# Designing a minibinder for a Stephania leucine-rich repeat protein

The target is an R13L1/DRL21-like LRR repeat region domain-containing protein from Stephania, possibly just one domain of it. The site spans a strand near its N-terminus, the following loop and a nearby helix. Both the structures and the binding changes here are computer predictions, with nothing measured.

Target: MLKSLEIEHFTNLTELPEWIGNLASLEELEIWRCENLTHLPSKEHMQRLIFLKQLCIEDCPRLEERCRRDGPEWPKISHIHI

Starting 85-residue binder: GELEEEQIGNVLELIGEDENGEERILGRLIQESPNTISISQSEEAEELIEEYPDLGFEISEIAIEIIKEFIKEQYPEYTDIIENQ

Predicted starting complex, target first:
């Protein structure tokens, strides 16, 4: 079963596909160097990842800003230990 | 310019042609372990995107499909769930 997915260095990727939330066994999602990424899957899809215990977002300045506790993406990930 | 994918063992490469007709690796999907997949855009692709910005959007779109198809092949238990989204 897939437990770890890393997505790296996609210059023009702006949002992650919703079907990532259907990878129910996923324990780790790492996103690295996606400079223009702004959107995670919807809150509904992120909540489906009940085993997700590591969400790592590095060198993704736009997504990192939007994922701060006061940002629009925070409700999607507030249940995940980052 | 036409984008192609090739699988070499546990590595799947996204390949494009430059202006001289030479092949460039634009991205890679690597199954690092039975439970771990990594997918990335190459450094060469980043350089080409500066000249051809639409290439970056094309790479992203194809990479999404590559991940989906690879997951369906390697983890068939996900096939119906992914396709019905």
């Amino acid at each position: 079963m897939l437990k770890s997915l890393e997505i790296e260095h996609f210059t023009n990727l702006t949002e992650l596909p919703e079907w990532i939330g259907n990878l129910a066994s996923l324990e780790e999602l790492e996103i690295w160097r996606c400079e223009n990424l702004t959107h995670l899957p919807s809150k509904e899809h992120m909540q489906r990842l009940i085993f997700l215990k590591q969400l790592c977002i590095e060198d993704c300045p736009r997504l990192e800003e939007r994922c701060r506790r006061d940002g629009p993406e925070w409700p999607k990930i507030s249940h995940i230990h980052i | 310019g036409e984008l192609e994918e090739e699988q070499i063992g546990n590595v799947l490469e996204l390949i494009g042609e430059d202006e001289n007709g030479e092949e460039r690796i634009l991205g890679r999907l690597i199954q690092e372990s039975p439970n771990t997949i990594s997918i990335s855009q190459s450094e060469e692709a980043e350089e080409l995107i500066e000249e051809y910005p639409d290439l970056g959007f094309e790479i992203s779109e194809i990479a999404i499909e590559i991940i989906k198809e690879f997951i369906k092949e390697q983890y068939p238990e996900y096939t119906d769930i992914i396709e019905n989204q």

Each variant mutates the best design so far, and its mutations carry forward only if it ranks higher.

## 1. Ser60Arg/Tyr75His

Binder Ser60 hydrogen-bonds to the backbone of target Leu13, and Tyr75 rests against target Met1 and Leu2. Which way does this pair shift affinity?

Sharply downward, the model predicts. His75 keeps both neighbors, but Arg60 loses the bond, and binder Phe57 and Ile59 lose their packing. Arginine may be too bulky here, though either mutation could contribute.

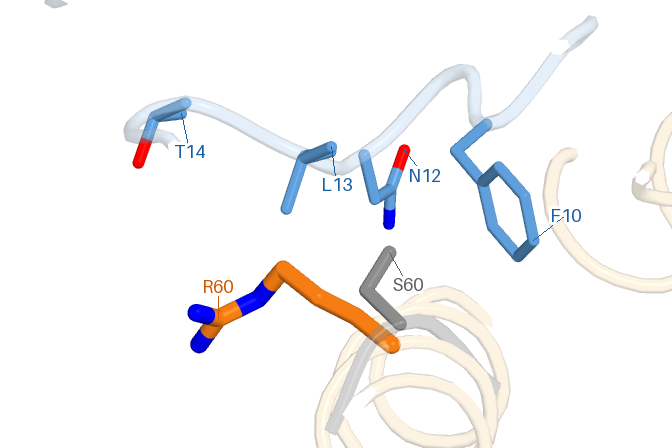
Ser60Arg near target Asn12 and Leu13, with the old side chain gray, the new one orange and target residues blue. Throughout, dashed lines are the polar contacts of just the one model drawn; the discussion ignores those that don't recur across predictions.

## 2. Ile39Leu

Binder Ile39 pairs its backbone with target Glu6 and Glu8 and packs against Ile7 and Phe10. Does leucine give the target a stronger partner?

Yes, a stronger one is predicted, and Leu39 carries forward. It keeps the pairing and target Phe10 but leaves Ile7, while binder Glu43 settles against target His9. Leucine branches farther from the backbone, which may fit better.

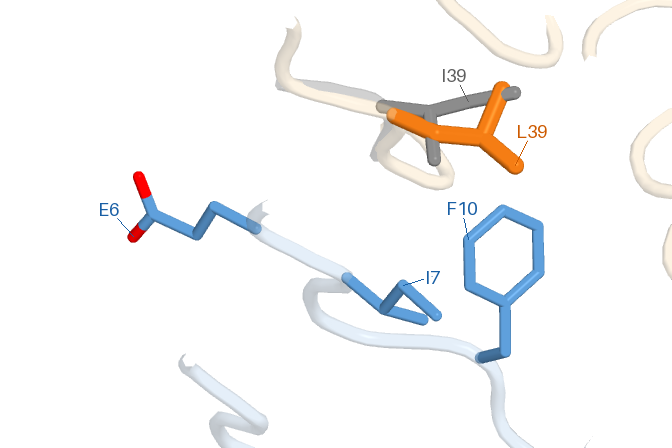
Ile39Leu beside target Glu6, Ile7 and Phe10.

## 3. Leu39Ile/Glu46Asp/Phe57Glu/Tyr75Phe

On the target, Leu39 touches Phe10, Glu46 engages His9 and Arg33, Phe57 meets Asn12, and Tyr75 covers Met1 and Leu2. Do these mutations destabilize the association?

No, computed stability is about the same. Ile39 regains target Ile7, Asp46 keeps only a hydrogen bond to His9, Glu57 grazes Asn12, and Phe75 packs as before. Gains and losses may cancel.

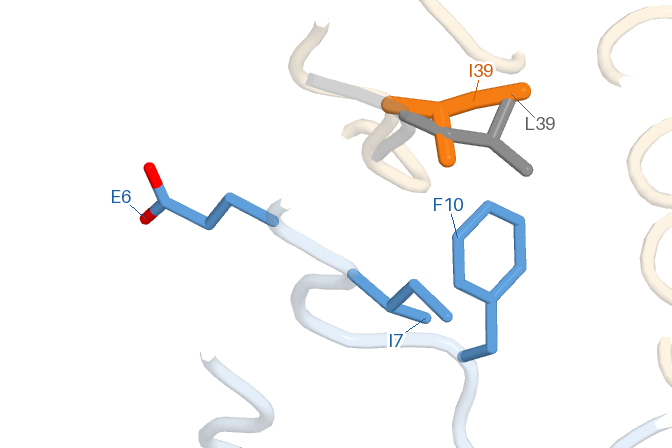
Leu39Ile beside target Glu6, Ile7 and Phe10.

## 4. Gln41Glu/Ser42Asp/Glu43Gly/Phe57Glu

Binder Gln41 hydrogen-bonds with target Glu8, His9 and Thr11. Ser42 brushes target His9, Glu43 forms a salt bridge with Arg33, and Phe57 meets Asn12. Is this set beneficial, detrimental or neutral?

Strongly detrimental, by prediction. The model cannot place the binder reliably. One plausible cause is that glutamate lacks the amide group with which glutamine donates hydrogen bonds.

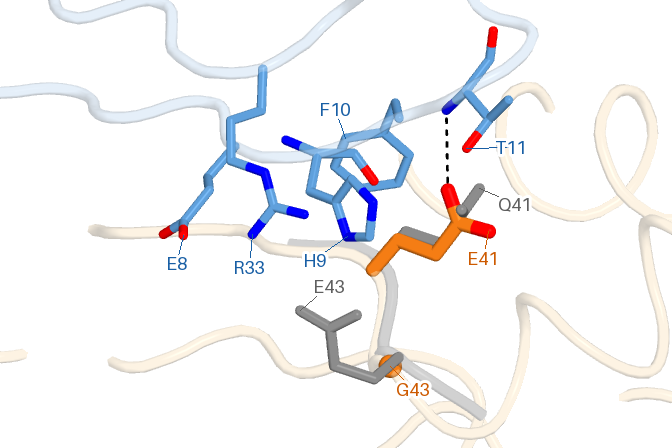
Gln41Glu and Glu43Gly near target His9, Thr11 and Arg33.

## 5. Leu39Tyr/Ser40Leu/Tyr78Gly/Ile82Ala

Leu39 and Ser40 lie against target Phe10 and Glu8, respectively. Tyr78 contacts target Leu23 and Ser25, while Ile82 skims Asn22. Where does affinity go?

It likely drops. Tyr39 and Leu40 keep those strand contacts, but Gly78 hardly reaches the target and Ala82 has no lasting contact. Losing the ring at 78 probably costs both packing and a hydrogen bond.

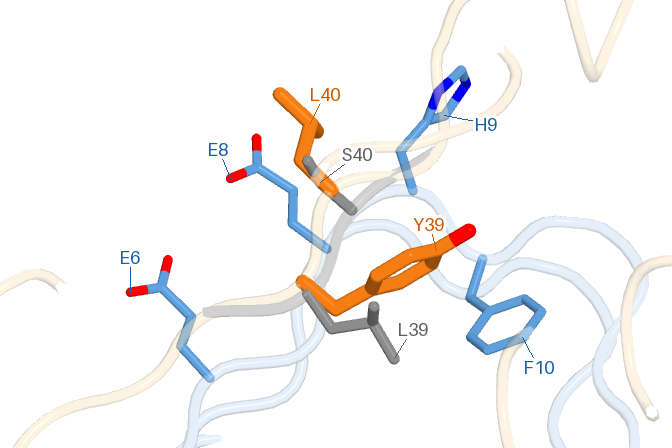
Leu39Tyr and Ser40Leu near target Glu8 and Phe10.

## 6. Ile62Val/Glu83Asp

Neither Ile62 nor Glu83 touches the target consistently. Does shortening both make a stronger partner?

Yes, according to the model, and both carry forward. Val62 stays clear and Asp83 only brushes target Asn22. However, binder Ile82 gains contacts with target Asn22 and Leu23, and Tyr78 bonds to the backbone of target Ser25. The binder's last helix may seat better.

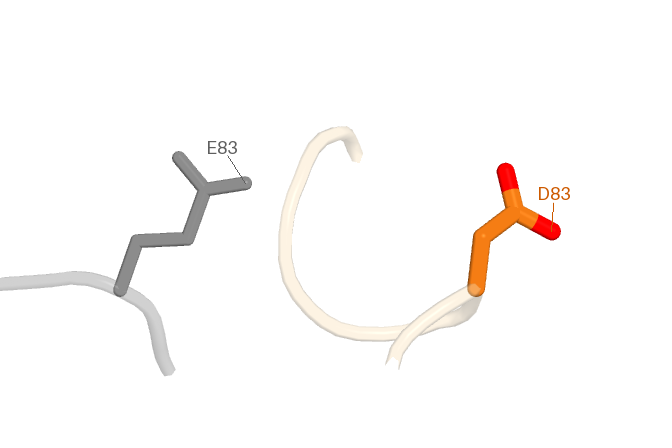
Glu83Asp, with the old binder overlaid on the new pose and no target residue close enough to draw.

## 7. Leu39Ile/Phe57Glu

Leu39 packs against target Phe10, and Phe57 against target Asn12. Does changing them make the association less stable?

Yes, it is predicted to weaken. Ile39 recovers target Ile7, but Glu57 scarcely meets Asn12. Undoing variant 2 may explain the drop, so the cost of Glu57 is uncertain.

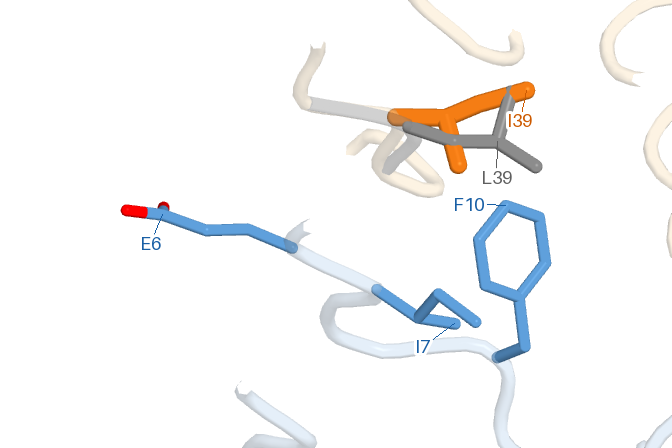
Leu39Ile with target Glu6, Ile7 and Phe10.

## 8. Ser60Tyr

Ser60 sits against target Leu13 and bonds to its backbone. Does tyrosine help, hurt or make no difference?

It hurts predicted binding badly. Tyr60 still touches target Leu13 but loses the bond, and binder Ile59 and Ile82 leave target Phe10 and Trp19, respectively. As with arginine, a large side chain probably wedges the surfaces apart.

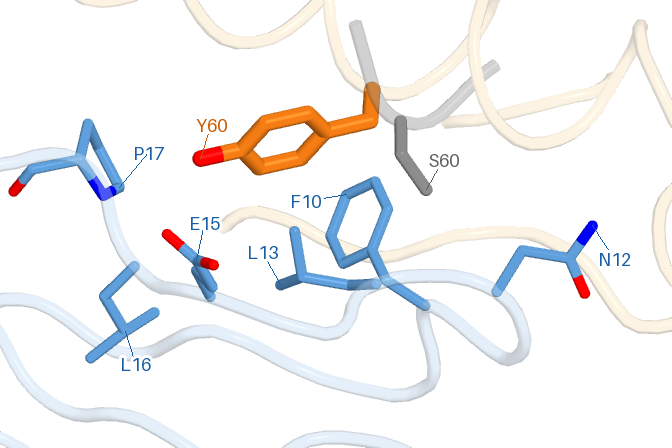
Ser60Tyr among target Phe10, Leu13 and Pro17.

## 9. Leu39Ile/Glu43Met

Leu39 contacts target Phe10, while Glu43 packs on target His9 and pairs with Arg33. In which direction does affinity move?

Downward, in the model. Ile39 again reaches target Ile7, while uncharged Met43 loses the salt bridge and only grazes His9. Both mutations may contribute.

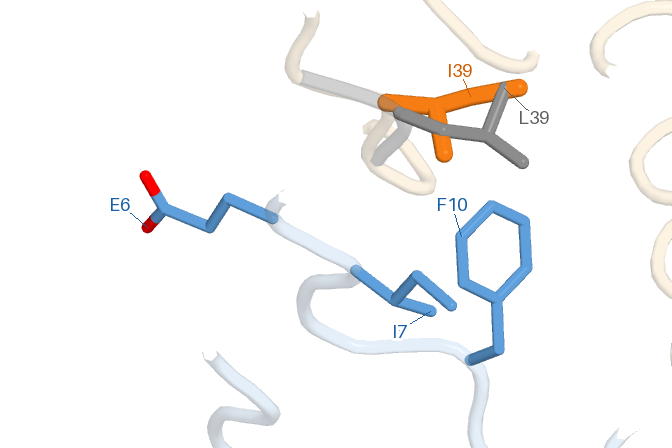
Leu39Ile next to target Glu6, Ile7 and Phe10.

## 10. Glu43Arg

Glu43 lies against target His9 and offers a negative charge to target Arg33. Would arginine make a stronger partner?

No, a far weaker one is predicted. Arg43 finds no stable contact. This single mutation suggests that charge matters, with attraction to target Arg33 probably turning into repulsion.

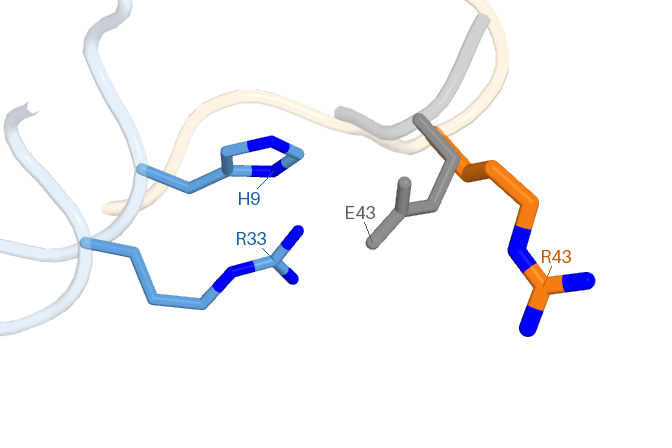
Glu43Arg near target His9 and Arg33.

## 11. Gln41Leu/Glu46Leu/Ile59Tyr/Ile82Leu

Gln41 bonds along the target loop, and Glu46 engages target His9 and Arg33. Ile59 touches target Phe10, and Ile82 contacts Trp19, Asn22 and Leu23. Do these swaps loosen the complex?

Yes, severely, by prediction, and no trustworthy pose emerges. Leucine side chains cannot supply the hydrogen bonds made at 41 and 46, one possible explanation.

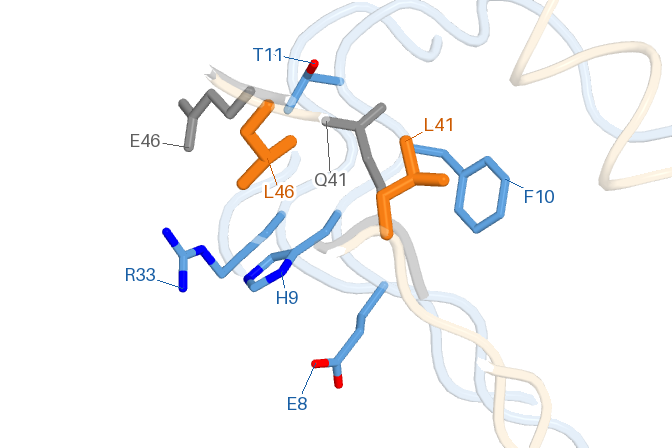
Gln41Leu and Glu46Leu near target His9, Thr11 and Arg33.

## 12. Ile37Val/Gln41His/Glu46Asp/Ile59His

Ile37 packs against target Leu2 and Leu5, and Ile59 against target Phe10. Gln41 and Glu46 both bond to target His9. Is this combination beneficial, detrimental or neutral?

The model rates it very detrimental and leaves the binding mode unresolved. Variant 3 accommodated Asp46, so suspicion falls on histidine's different geometry at 41 or poorer hydrophobic packing at 37 and 59.

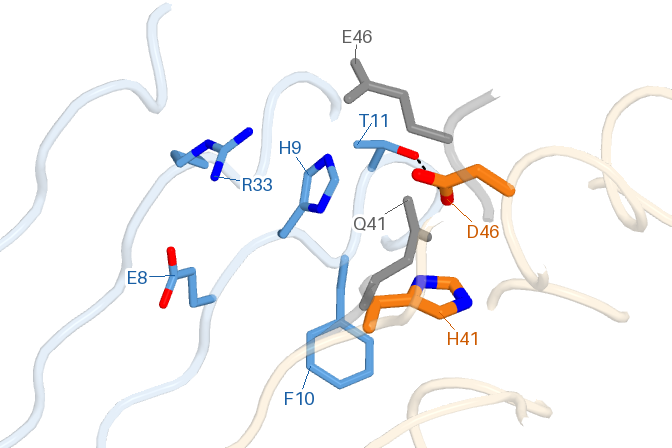
Gln41His and Glu46Asp near target His9, Thr11 and Arg33.

## 13. Glu43Phe/Ile67Lys/Lys68Glu/Glu77Met

Glu43 pairs with target Arg33, Ile67 and Lys68 flank target Trp19, and Glu77 brushes target Met1. Does affinity rise or fall?

Predicted affinity falls steeply, with no dependable pose. Removing the salt bridge and putting a charge at hydrophobic position 67 are both plausible causes.

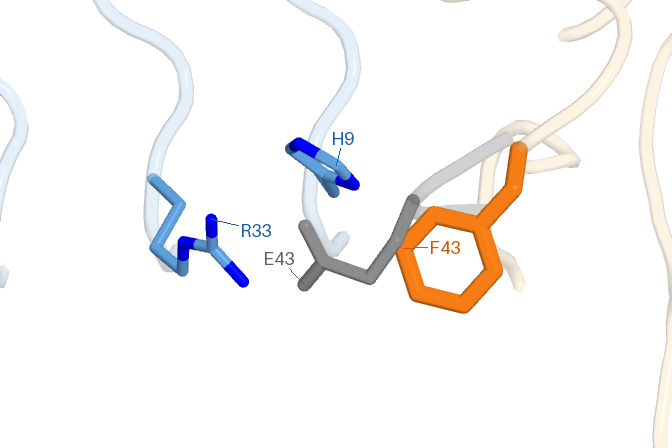
Glu43Phe near target His9 and Arg33.

## 14. Ile59Met/Ile64Gln

Ile59 rests on target Phe10, and Ile64 on target Pro17 and Trp19. Does the target get a stronger partner?

No, the computed result is much weaker. Met59 only skims target Phe10, and polar Gln64 keeps Pro17 but loses Trp19. Reduced packing on both aromatic rings is the likely cost.

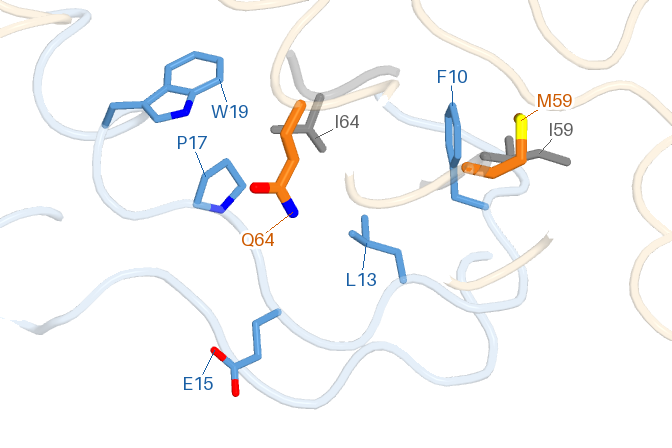
Ile64Gln and Ile59Met near target Phe10, Pro17 and Trp19.

## 15. Glu43Leu/Glu46Asp/Ile64Val/Asp83Gln

Glu43 and Glu46 both contact target His9 and Arg33. Ile64 covers target Pro17 and Trp19, and Asp83 grazes target Asn22. Is the mutated complex less stable?

Yes, the model expects so. Leu43 and Asp46 retain target His9, but neither bridges to Arg33. Val64 falls short of target Trp19, and Gln83 makes no regular contact. Lost charge pairing and packing may add up.

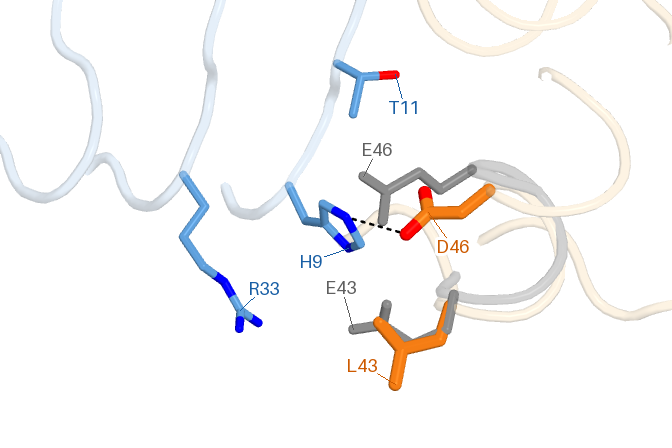
Glu46Asp and Glu43Leu near target His9, Thr11 and Arg33.

## 16. Phe57Leu/Tyr78Trp/Ile82Leu/Gln85Asn

On the target, Phe57 meets Asn12, Tyr78 bonds to Ser25, Ile82 contacts Trp19, Asn22 and Leu23, and Gln85's backbone bonds to Arg48. Are these similar replacements helpful, harmful or neutral?

Very harmful, the model says. Trp78 packs against target Met1, Asn22 and Leu23 but loses the Ser25 bonds. Leu82 keeps only target Trp19, Leu57 hardly touches Asn12, and Asn85 disengages. The new packing apparently cannot offset these losses.

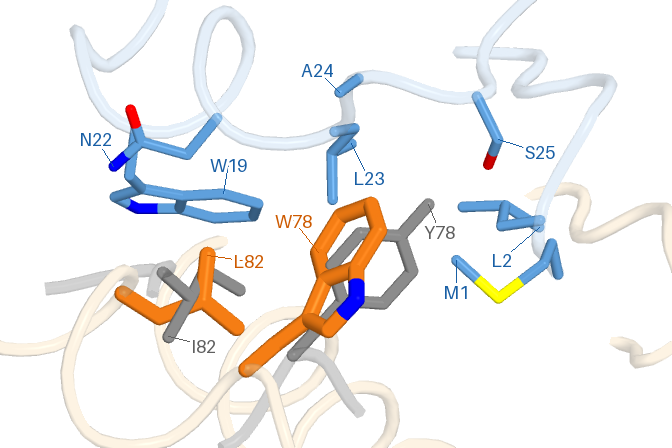
Tyr78Trp and Ile82Leu near target Trp19, Asn22, Leu23 and Ser25.

## 17. Glu13Tyr/Ser38Val/Ser42Ala/Glu46Asp

Binder Glu13 has no persistent target contact, while Ser38 and Ser42 brush target Glu6 and His9, respectively. Glu46 engages target His9 and Arg33, close to the like-charged Glu35. Which way does affinity shift?

It likely rises, and all four are kept. Val38 packs against target Glu6 and Glu8, Ala42 still brushes His9, and Tyr13 stays clear. Asp46 keeps its bond to target His9 while leaving Arg33 and Glu35, and binder Ser60 loses its hydrogen bond. Strand-favoring valine and reduced repulsion may help, but neither is isolated.

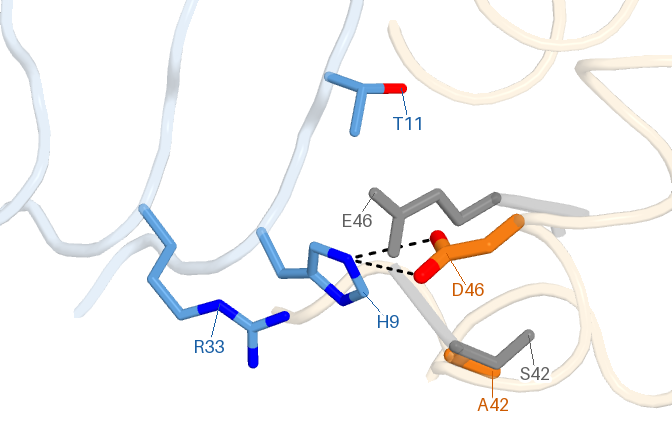
Glu46Asp and Ser42Ala near target His9, Thr11 and Arg33.

## What this target wants

Variant 17 is the best overall. It carries Glu13Tyr/Ser38Val/Ile39Leu/Ser42Ala/Glu46Asp/Ile62Val/Glu83Asp and ranks far above the start, with a confidently predicted interface.

Final binder: GELEEEQIGNVLYLIGEDENGEERILGRLIQESPNTIVLSQAEEADELIEEYPDLGFEISEVAIEIIKEFIKEQYPEYTDIIDNQ

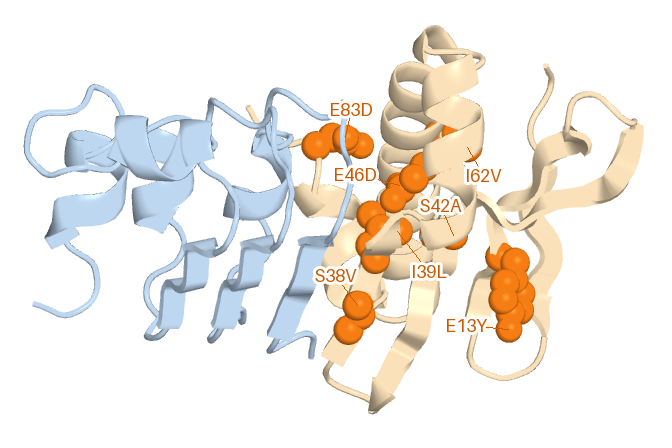
The final complex, with the target pale blue, the binder pale orange and side chains changed from the start as orange spheres.

The predictions favor a binder strand paired with the target's strand, with leucine at 39 against target Phe10 and glutamine at 41 bonding to target His9 and Thr11. They favor a negative charge at 43 for target Arg33, while 46 can shorten to aspartate. Position 60 should stay small, and its size seems to matter more than its hydrogen bond.

Hydrophobic binder residues cover the rest: Ile37 on target Leu2 and Leu5, Ile59 on target Phe10, and Ile64, Ile67, Ile71 and Ile82 around target Trp19. Binder Tyr78 adds packing on target Leu23 and a bond to Ser25.

The model argues most clearly against bulk at 60 and positive charge at 43. Replacing Gln41 or Tyr78, or making the contacts with target Trp19 smaller or more polar, also looks unfavorable, though those changes were only tried in combination.